Redesigning a minibinder against an Exiguobacterium CxxH/CxxC protein

The target is a CxxH/CxxC protein of the BA_5709 family from Exiguobacterium.

Target sequence: MKKRRRFFFKEEKAVEKKVCKEHVEIALDIIVDETGEYPLLEELSTSGQVKCEFCDADATYVVSSKK

Starting binder sequence: SLKVLVFFDFEKGGKTKRAFATLIAPKNLPEALLQFNFKAGNFEIPFEKPVSKEEAKRIANLDAEQLIKLFSEQIERIKKAGFKLIDIEVERFR

Computed backbone of the complex, before any changes:
Amino acid sequence: MKKRRRFFFKEEKAVEKKVCKEHVEIALDIIVDETGEYPLLEELSTSGQVKCEFCDADATYVVSSKK
Amino acid sequence: SLKVLVFFDFEKGGKTKRAFATLIAPKNLPEALLQFNFKAGNFEIPFEKPVSKEEAKRIANLDAEQLIKLFSEQIERIKKAGFKLIDIEVERFR
Repeated sequence: MKKRRRFFFKEEKAVEKKVCKEHVEIALDIIVDETGEYPLLEELSTSGQVKCEFCDADATYVVSSKK
Repeated sequence: SLKVLVFFDFEKGGKTKRAFATLIAPKNLPEALLQFNFKAGNFEIPFEKPVSKEEAKRIANLDAEQLIKLFSEQIERIKKAGFKLIDIEVERFR
């Protein structure tokens, strides 16, 4: 019997980009462009575990759409 | 679009935590949004206020001392939680 697989998607309006300080500004622009909503900037609490989406530096910030 | 990023550095117990204040005025949206966010453990200050794009231009020209006054309510709540304001950094984009 084949197993039915469901994809569980997070809400499409909750978009996040984890970035270094150098890429905060472009991440803000992209979030506005992709979601049409105002972005939120936060400090990433677990630095060193995630790389910036735009370069090889550690991500230290999270840019997201509103909750 | 107009973007201003303001970083307020606070210190408590030898550790630094940063508040993020932003003013963002996207071309495709009718208003700018003024935000201030600080999070340290379970202590949080979320603040946002829509402002006209005219008011956003005025806010974008404020100096550091005027920005401290603009967010004085939020800063005082952080200070009452035992933090001290030790630095401010302002970055402006067009």

All structures and binding effects described here are computed predictions, and none has been measured.

The first step is I24R. The binder's Ile24, on its second strand, rests against Leu28 and Pro39 of the target. Note on I24R: predicted binding goes down. The variant has no reliably modelled placement on the target. A long, charged side chain probably suits these nonpolar neighbors poorly, and the starting sequence remains the working design.

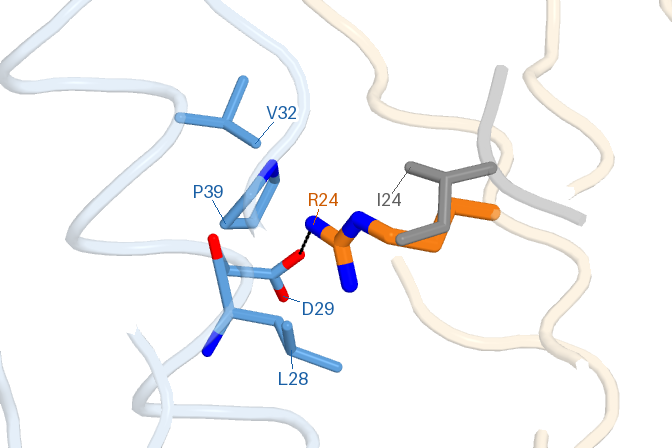
I24R is shown near target Leu28, Asp29, Val32 and Pro39, with the old side chain gray, the new one orange and the target's residues blue. The close-ups each come from a single predicted structure, whose polar contacts are dashed; only those that persist from model to model count as bonds in the text.

L33Y replaces a leucine on the binder's third strand that lies against target Tyr38. Compared with the working design, it is predicted to preserve affinity. Tyrosine keeps that contact, while binder Leu5 picks up target Val24 and binder Phe7 picks up target Lys21. The additions bring no clear benefit, so leucine stays.

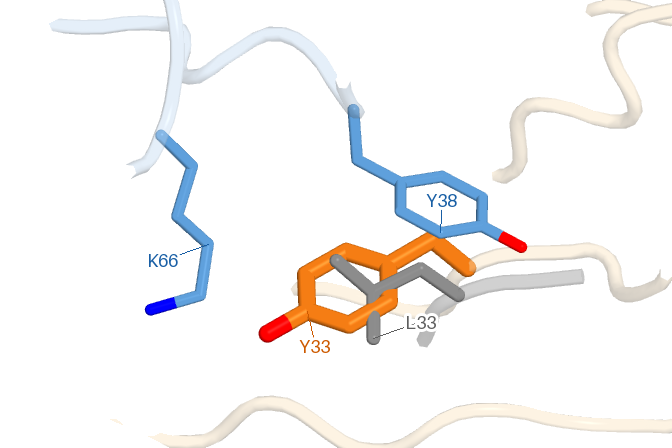
L33Y is shown with target Tyr38 and Lys66.

E48Q removes the charge from a fourth-strand binder glutamate that only grazes target Lys66. The replacement is predicted to be binding-neutral. Glutamine brushes target Leu40 and Lys66 without settling against either, which suggests that a charge at this edge of the interface matters little. Glu48 is retained.

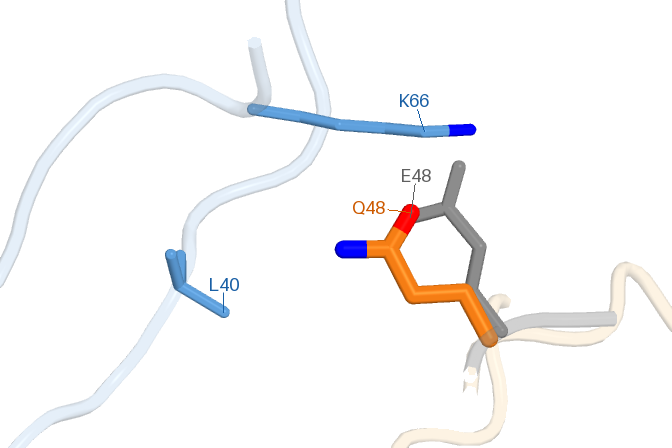
E48Q is shown with target Leu40 and Lys66.

Next comes L5P, at a leucine on the binder's first strand that meets target Leu28. The L5P variant is predicted to show weaker binding than the working design, and it is set aside. No dependable complex emerges. Proline lacks the backbone NH used in strand pairing and restricts backbone geometry, so it may disturb the binder's sheet as well as remove a hydrophobic contact.

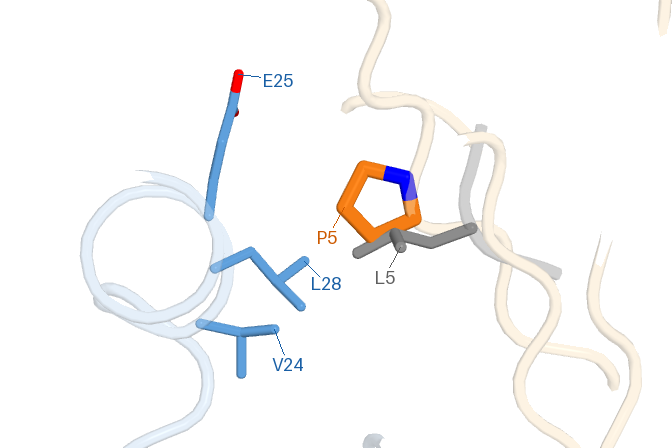
L5P is shown with target Val24, Glu25 and Leu28.

E91D shortens a glutamate on the binder's fifth strand that forms a salt bridge with target Lys21. Note on E91D: predicted binding stays put. Aspartate keeps the bridge and lies against the lysine, and binder Ser1 gains a hydrogen bond to target Asp29. A flexible lysine can apparently reach either acid. The working design keeps Glu91.

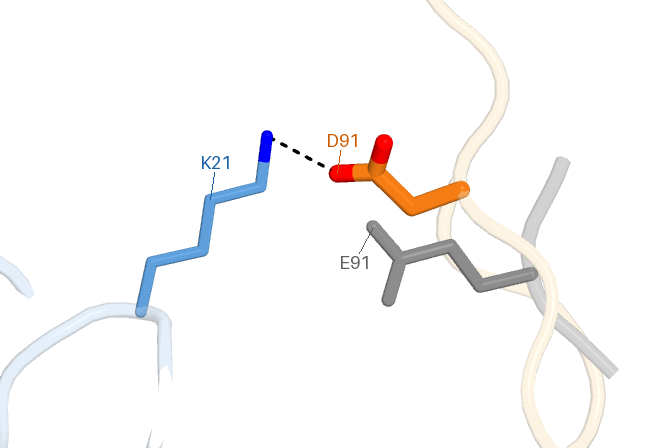
E91D is shown with target Lys21.

E48S returns to the binder glutamate at the fringe of target Lys66. Against the working design, it is expected to leave affinity about the same. Serine also makes only glancing contact with the lysine. Taken with the glutamine result, this suggests that neither length nor charge is important here, and the replacement is not adopted.

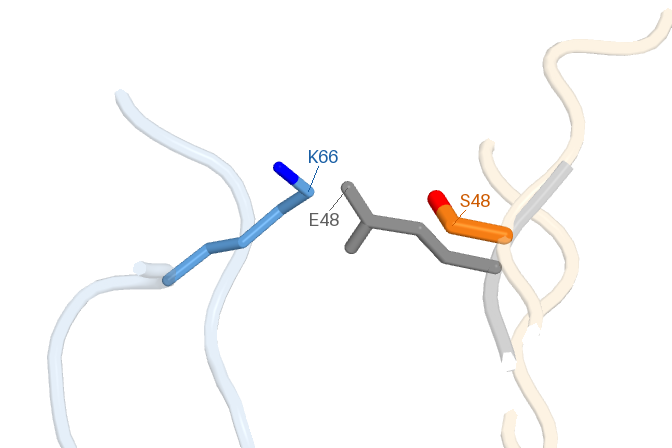
E48S is shown with target Lys66.

F20Y adds a hydroxyl to a second-strand binder phenylalanine that covers target Leu41, Glu42, Glu43 and Tyr61. The prediction is that F20Y is neutral for binding. Tyrosine donates a hydrogen bond to target Glu43 and stays against Leu41 and Tyr61, but leaves Glu42. A new hydrogen bond need not help, since its partners must give up bonds to water to form it. The working design is unchanged.

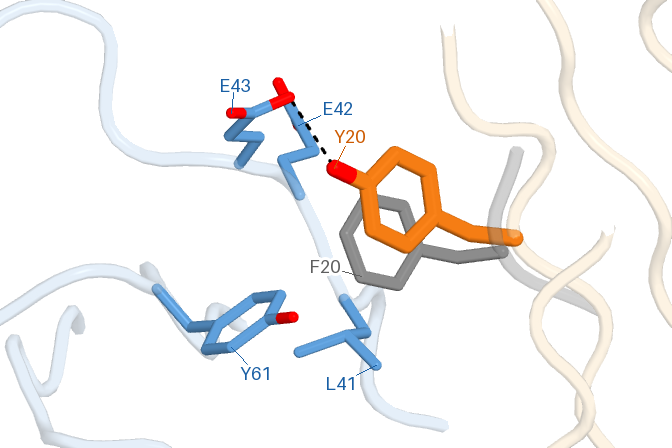
F20Y is shown with target Leu41, Glu42, Glu43 and Tyr61.

A32F puts a ring in place of a third-strand binder alanine that only just reaches target Tyr38. The variant is expected to bind more weakly than the working design. Its position on the target is uncertain, so there are no trustworthy contacts to interpret. The ring may crowd the interface or the binder's own fold, and alanine is kept.

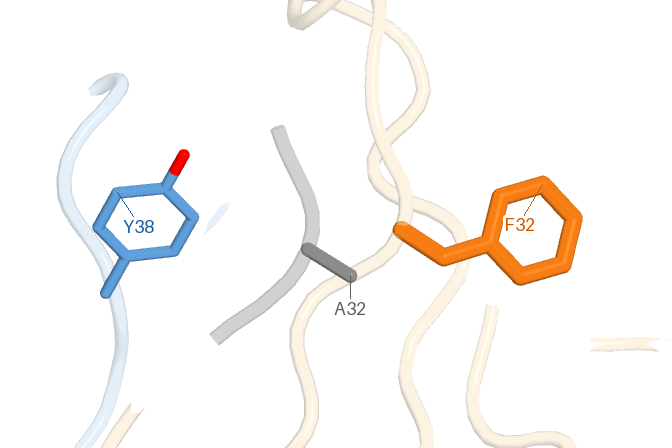
A32F is shown with target Tyr38.

I24V trims a methyl group from the binder isoleucine that touches target Leu28 and Pro39. Note on I24V: modelled binding holds steady. Valine still reaches Pro39 but no longer Leu28. The site seems to tolerate a somewhat smaller aliphatic side chain, though there is no gain to carry forward.

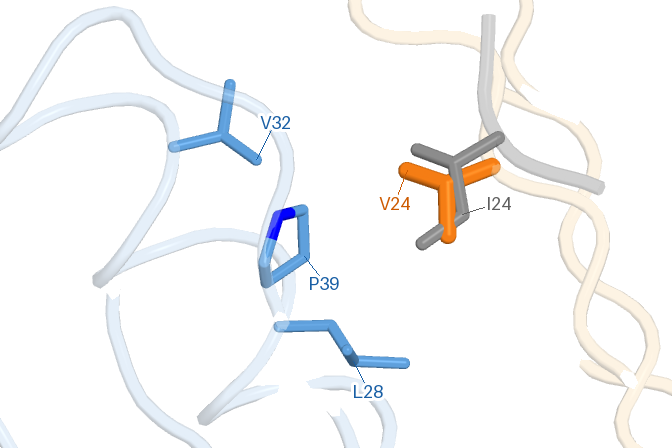
I24V is shown with target Leu28, Val32 and Pro39.

L29F replaces a leucine in a binder loop, where it leans on target Tyr38. Compared with the working design, L29F is predicted to enhance affinity greatly. Phenylalanine keeps Tyr38 and extends across target Val32, Gly36 and Glu37, while binder Phe20 loses touch with target Glu42. The broad, flat ring likely covers surface at the end of the target's helix and in the following loop that leucine leaves open. L29F joins the working design.

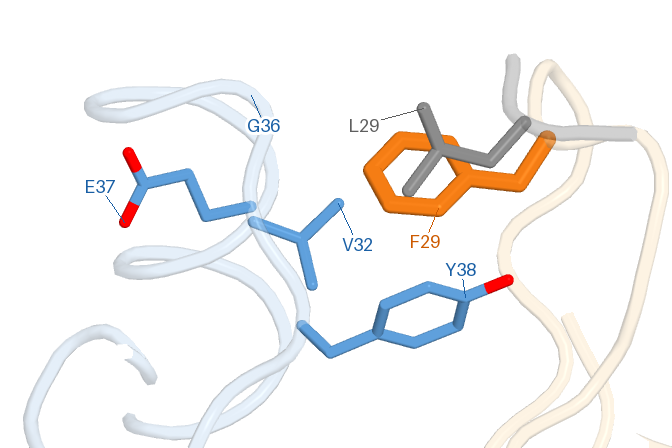
L29F is shown with target Val32, Gly36, Glu37 and Tyr38.

On this new background, I24Y places an aromatic side chain where the binder's isoleucine meets target Leu28 and Pro39. I24Y is a predicted loss for binding. Tyrosine keeps both contacts, adds target Val32, and hydrogen-bonds to target Asp29 and the backbone of Leu28. However, binder Lys3 and Leu5 both lose contact with target Leu28. The bulky ring may make its own contacts at its neighbors' expense, and it is not kept.

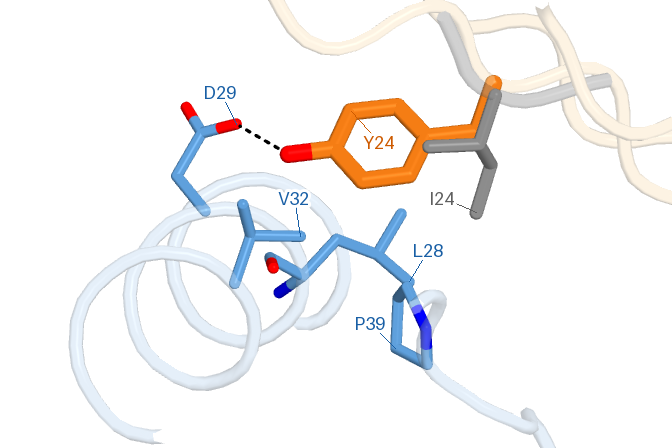
I24Y is shown with target Leu28, Asp29, Val32 and Pro39.

E31I changes a binder loop glutamate whose backbone hydrogen-bonds to target Tyr38. The E31I variant is predicted to show weaker binding than the working design, so Glu31 stays. The backbone bond survives, but binder Gln35 loses its hydrogen bond to the backbone of target Pro39. That loss may contribute, and a wholly nonpolar side chain may also be ill suited to this loop position.

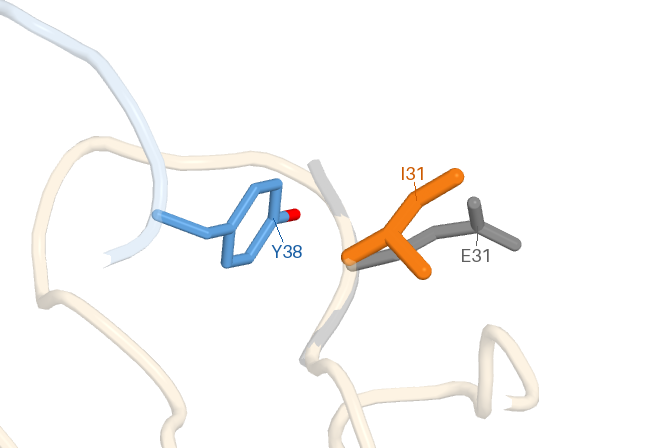
E31I is shown with target Tyr38.

F20I replaces the binder ring that now contacts target Leu41, Glu43 and Tyr61. Note on F20I: predicted binding goes up by a wide margin. Isoleucine touches target Leu41, Glu42 and Tyr61, and binder Arg18 now lies against target Glu43. Isoleucine favors strands, and it may fit more snugly than either aromatic residue while leaving the arginine room to approach the glutamate. The working design now carries L29F+F20I.

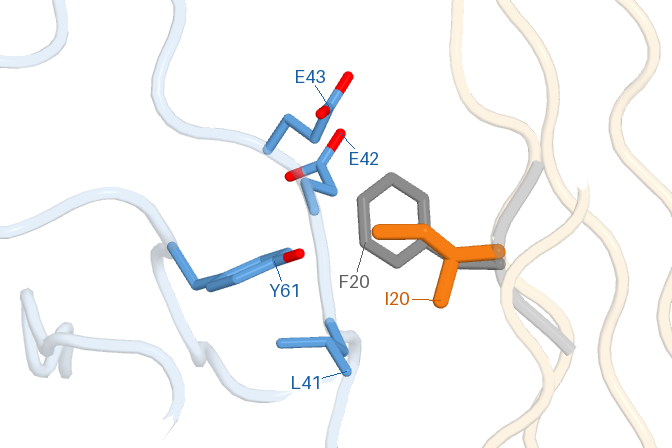
F20I is shown with target Leu41, Glu42, Glu43 and Tyr61.

P26K replaces a binder loop proline that nestles against target Val32 and Tyr38. Relative to the working design, it is predicted to reduce affinity. Lysine keeps both contacts and adds a salt bridge to target Asp33 and a backbone hydrogen bond to Tyr38. Binder Ile24 gains target Tyr38 but loses Leu28, and binder Phe7 loses target Leu41. Proline's rigidity and the hydrophobic fit around it are probably worth more than the new polar bonds, so Pro26 remains.

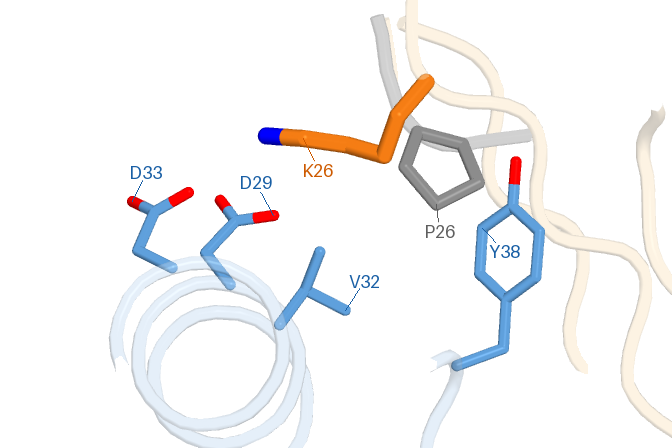
P26K is shown with target Asp29, Val32, Asp33 and Tyr38.

L33E puts an acid in place of the binder leucine beside target Tyr38. The replacement is a computed loss for binding and is dropped. Glutamate still touches Tyr38 and forms a salt bridge with target Lys66. Binder Ile20 gains target Glu43, while binder Phe7 comes away from target Leu41. Since leucine and tyrosine both serve here, the position likely needs a largely nonpolar surface, for which a salt bridge is no substitute.

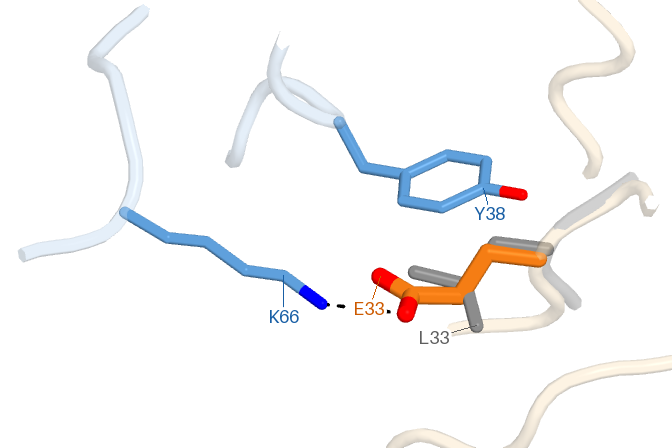
L33E is shown with target Tyr38 and Lys66.

I24L moves the branch point of the binder side chain lying against target Leu28 and Pro39. The variant is expected to bind on par with the working design. Leucine holds the same contacts. With isoleucine, valine and leucine comparable, and arginine and tyrosine poorer, the site appears to favor a modest aliphatic group without dictating its exact shape. Ile24 is retained.

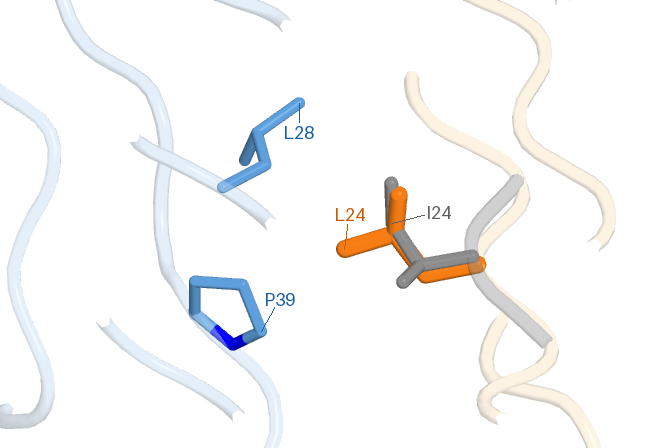
I24L is shown with target Leu28 and Pro39.

T22A shrinks a threonine on the binder's second strand that sits against target Leu41. Note on T22A: predicted binding goes down sharply. Alanine makes no lasting contact with the target. Binder Phe7 also loses target Leu41, and binder Ile24 loses target Leu28. New contacts from binder Ile20 to target Glu43, and from binder Gln35 to target Leu40 and the Leu41 backbone, do not compensate. Threonine probably fills a central space and, being branched near the backbone, steadies the strand. It stays.

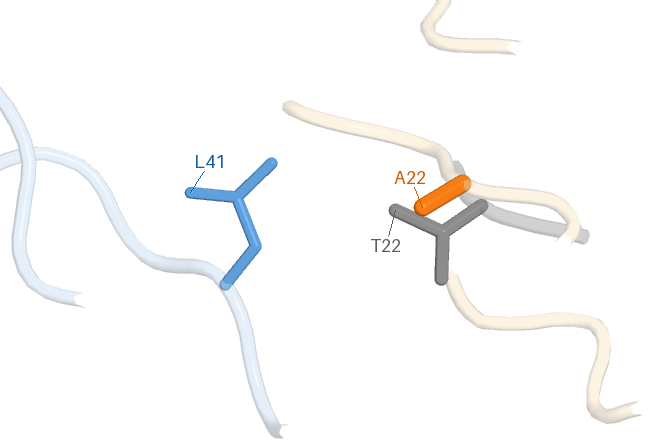
T22A is shown with target Leu41.

E31T revisits the binder glutamate whose backbone bonds to target Tyr38. Compared with the working design, it is predicted to preserve affinity. Threonine keeps the backbone bond and adds a side-chain hydrogen bond to the same tyrosine. Threonine and isoleucine branch alike, so their different outcomes hint that polarity helps here. With no clear gain, Glu31 is kept.

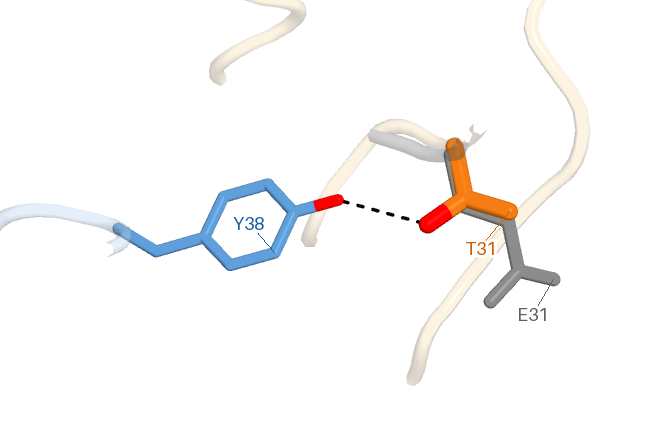
E31T is shown with target Tyr38.

F93W enlarges a ring on the binder's fifth strand that lies along target Glu25. F93W is expected to be binding-neutral. Tryptophan meets the same glutamate and finds no further partner, so its extra surface probably goes unused. The working design keeps Phe93.

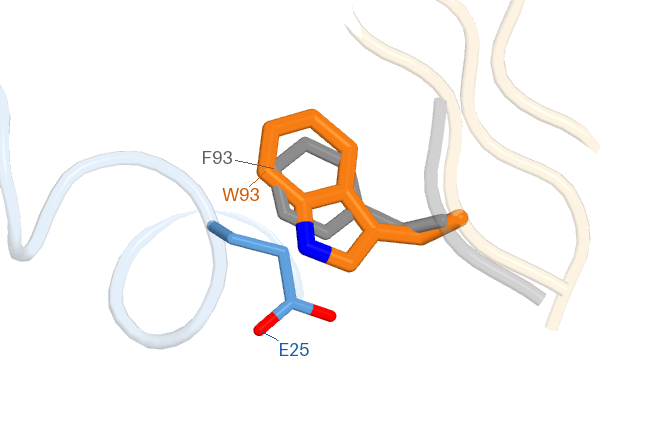
F93W is shown with target Glu25.

The best design overall is L29F+F20I. It is predicted to bind far more strongly than the starting sequence, and its interface is modelled with confidence.

Final binder sequence: SLKVLVFFDFEKGGKTKRAIATLIAPKNFPEALLQFNFKAGNFEIPFEKPVSKEEAKRIANLDAEQLIKLFSEQIERIKKAGFKLIDIEVERFR

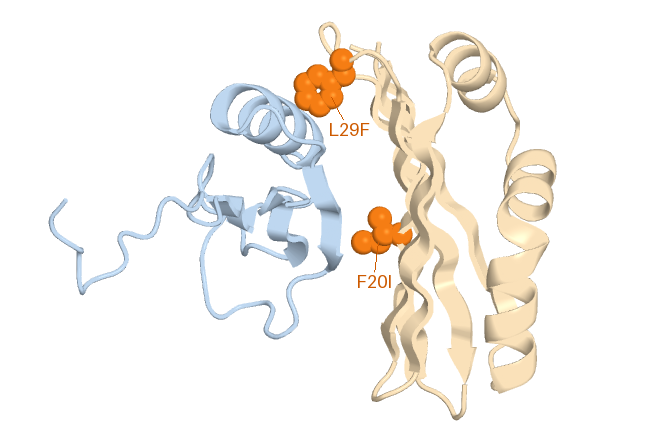
The whole final complex is shown with the target pale blue, the binder pale orange and the side chains that differ from the start as orange spheres.

The predictions favor a binder that closely covers the target's nonpolar surface, from Leu28 and Val32 through Tyr38 and Pro39 to Leu41 and Tyr61. Along the binder's second strand, they favor isoleucine over an aromatic ring at position 20, threonine over alanine at 22, and a modest aliphatic side chain at 24. Around target Tyr38, the preferred binder residues are proline at 26, phenylalanine at 29, alanine at 32 and leucine or tyrosine at 33. Position 31 contributes a backbone hydrogen bond and seems to prefer a polar side chain. Binder Leu5 and Phe7 complete the cover over target Leu28 and Leu41.

Complementary charges border this surface in the model. Binder Lys3 pairs with target Glu25 and Asp29, binder Glu89 and Glu91 with target Lys21, and binder Glu48 with target Lys66. Of the border positions varied, 48 tolerates neutral polar residues, 91 takes either acid, and 93 takes phenylalanine or tryptophan.

The predictions argue against proline at binder position 5, large rings at 24 or 32, isoleucine at 31, alanine at 22, and the charged replacements tried at 24, 26 and 33. Above all, they favor a better nonpolar fit over added hydrogen bonds or salt bridges that come at the cost of contacts with target Leu28 and Leu41.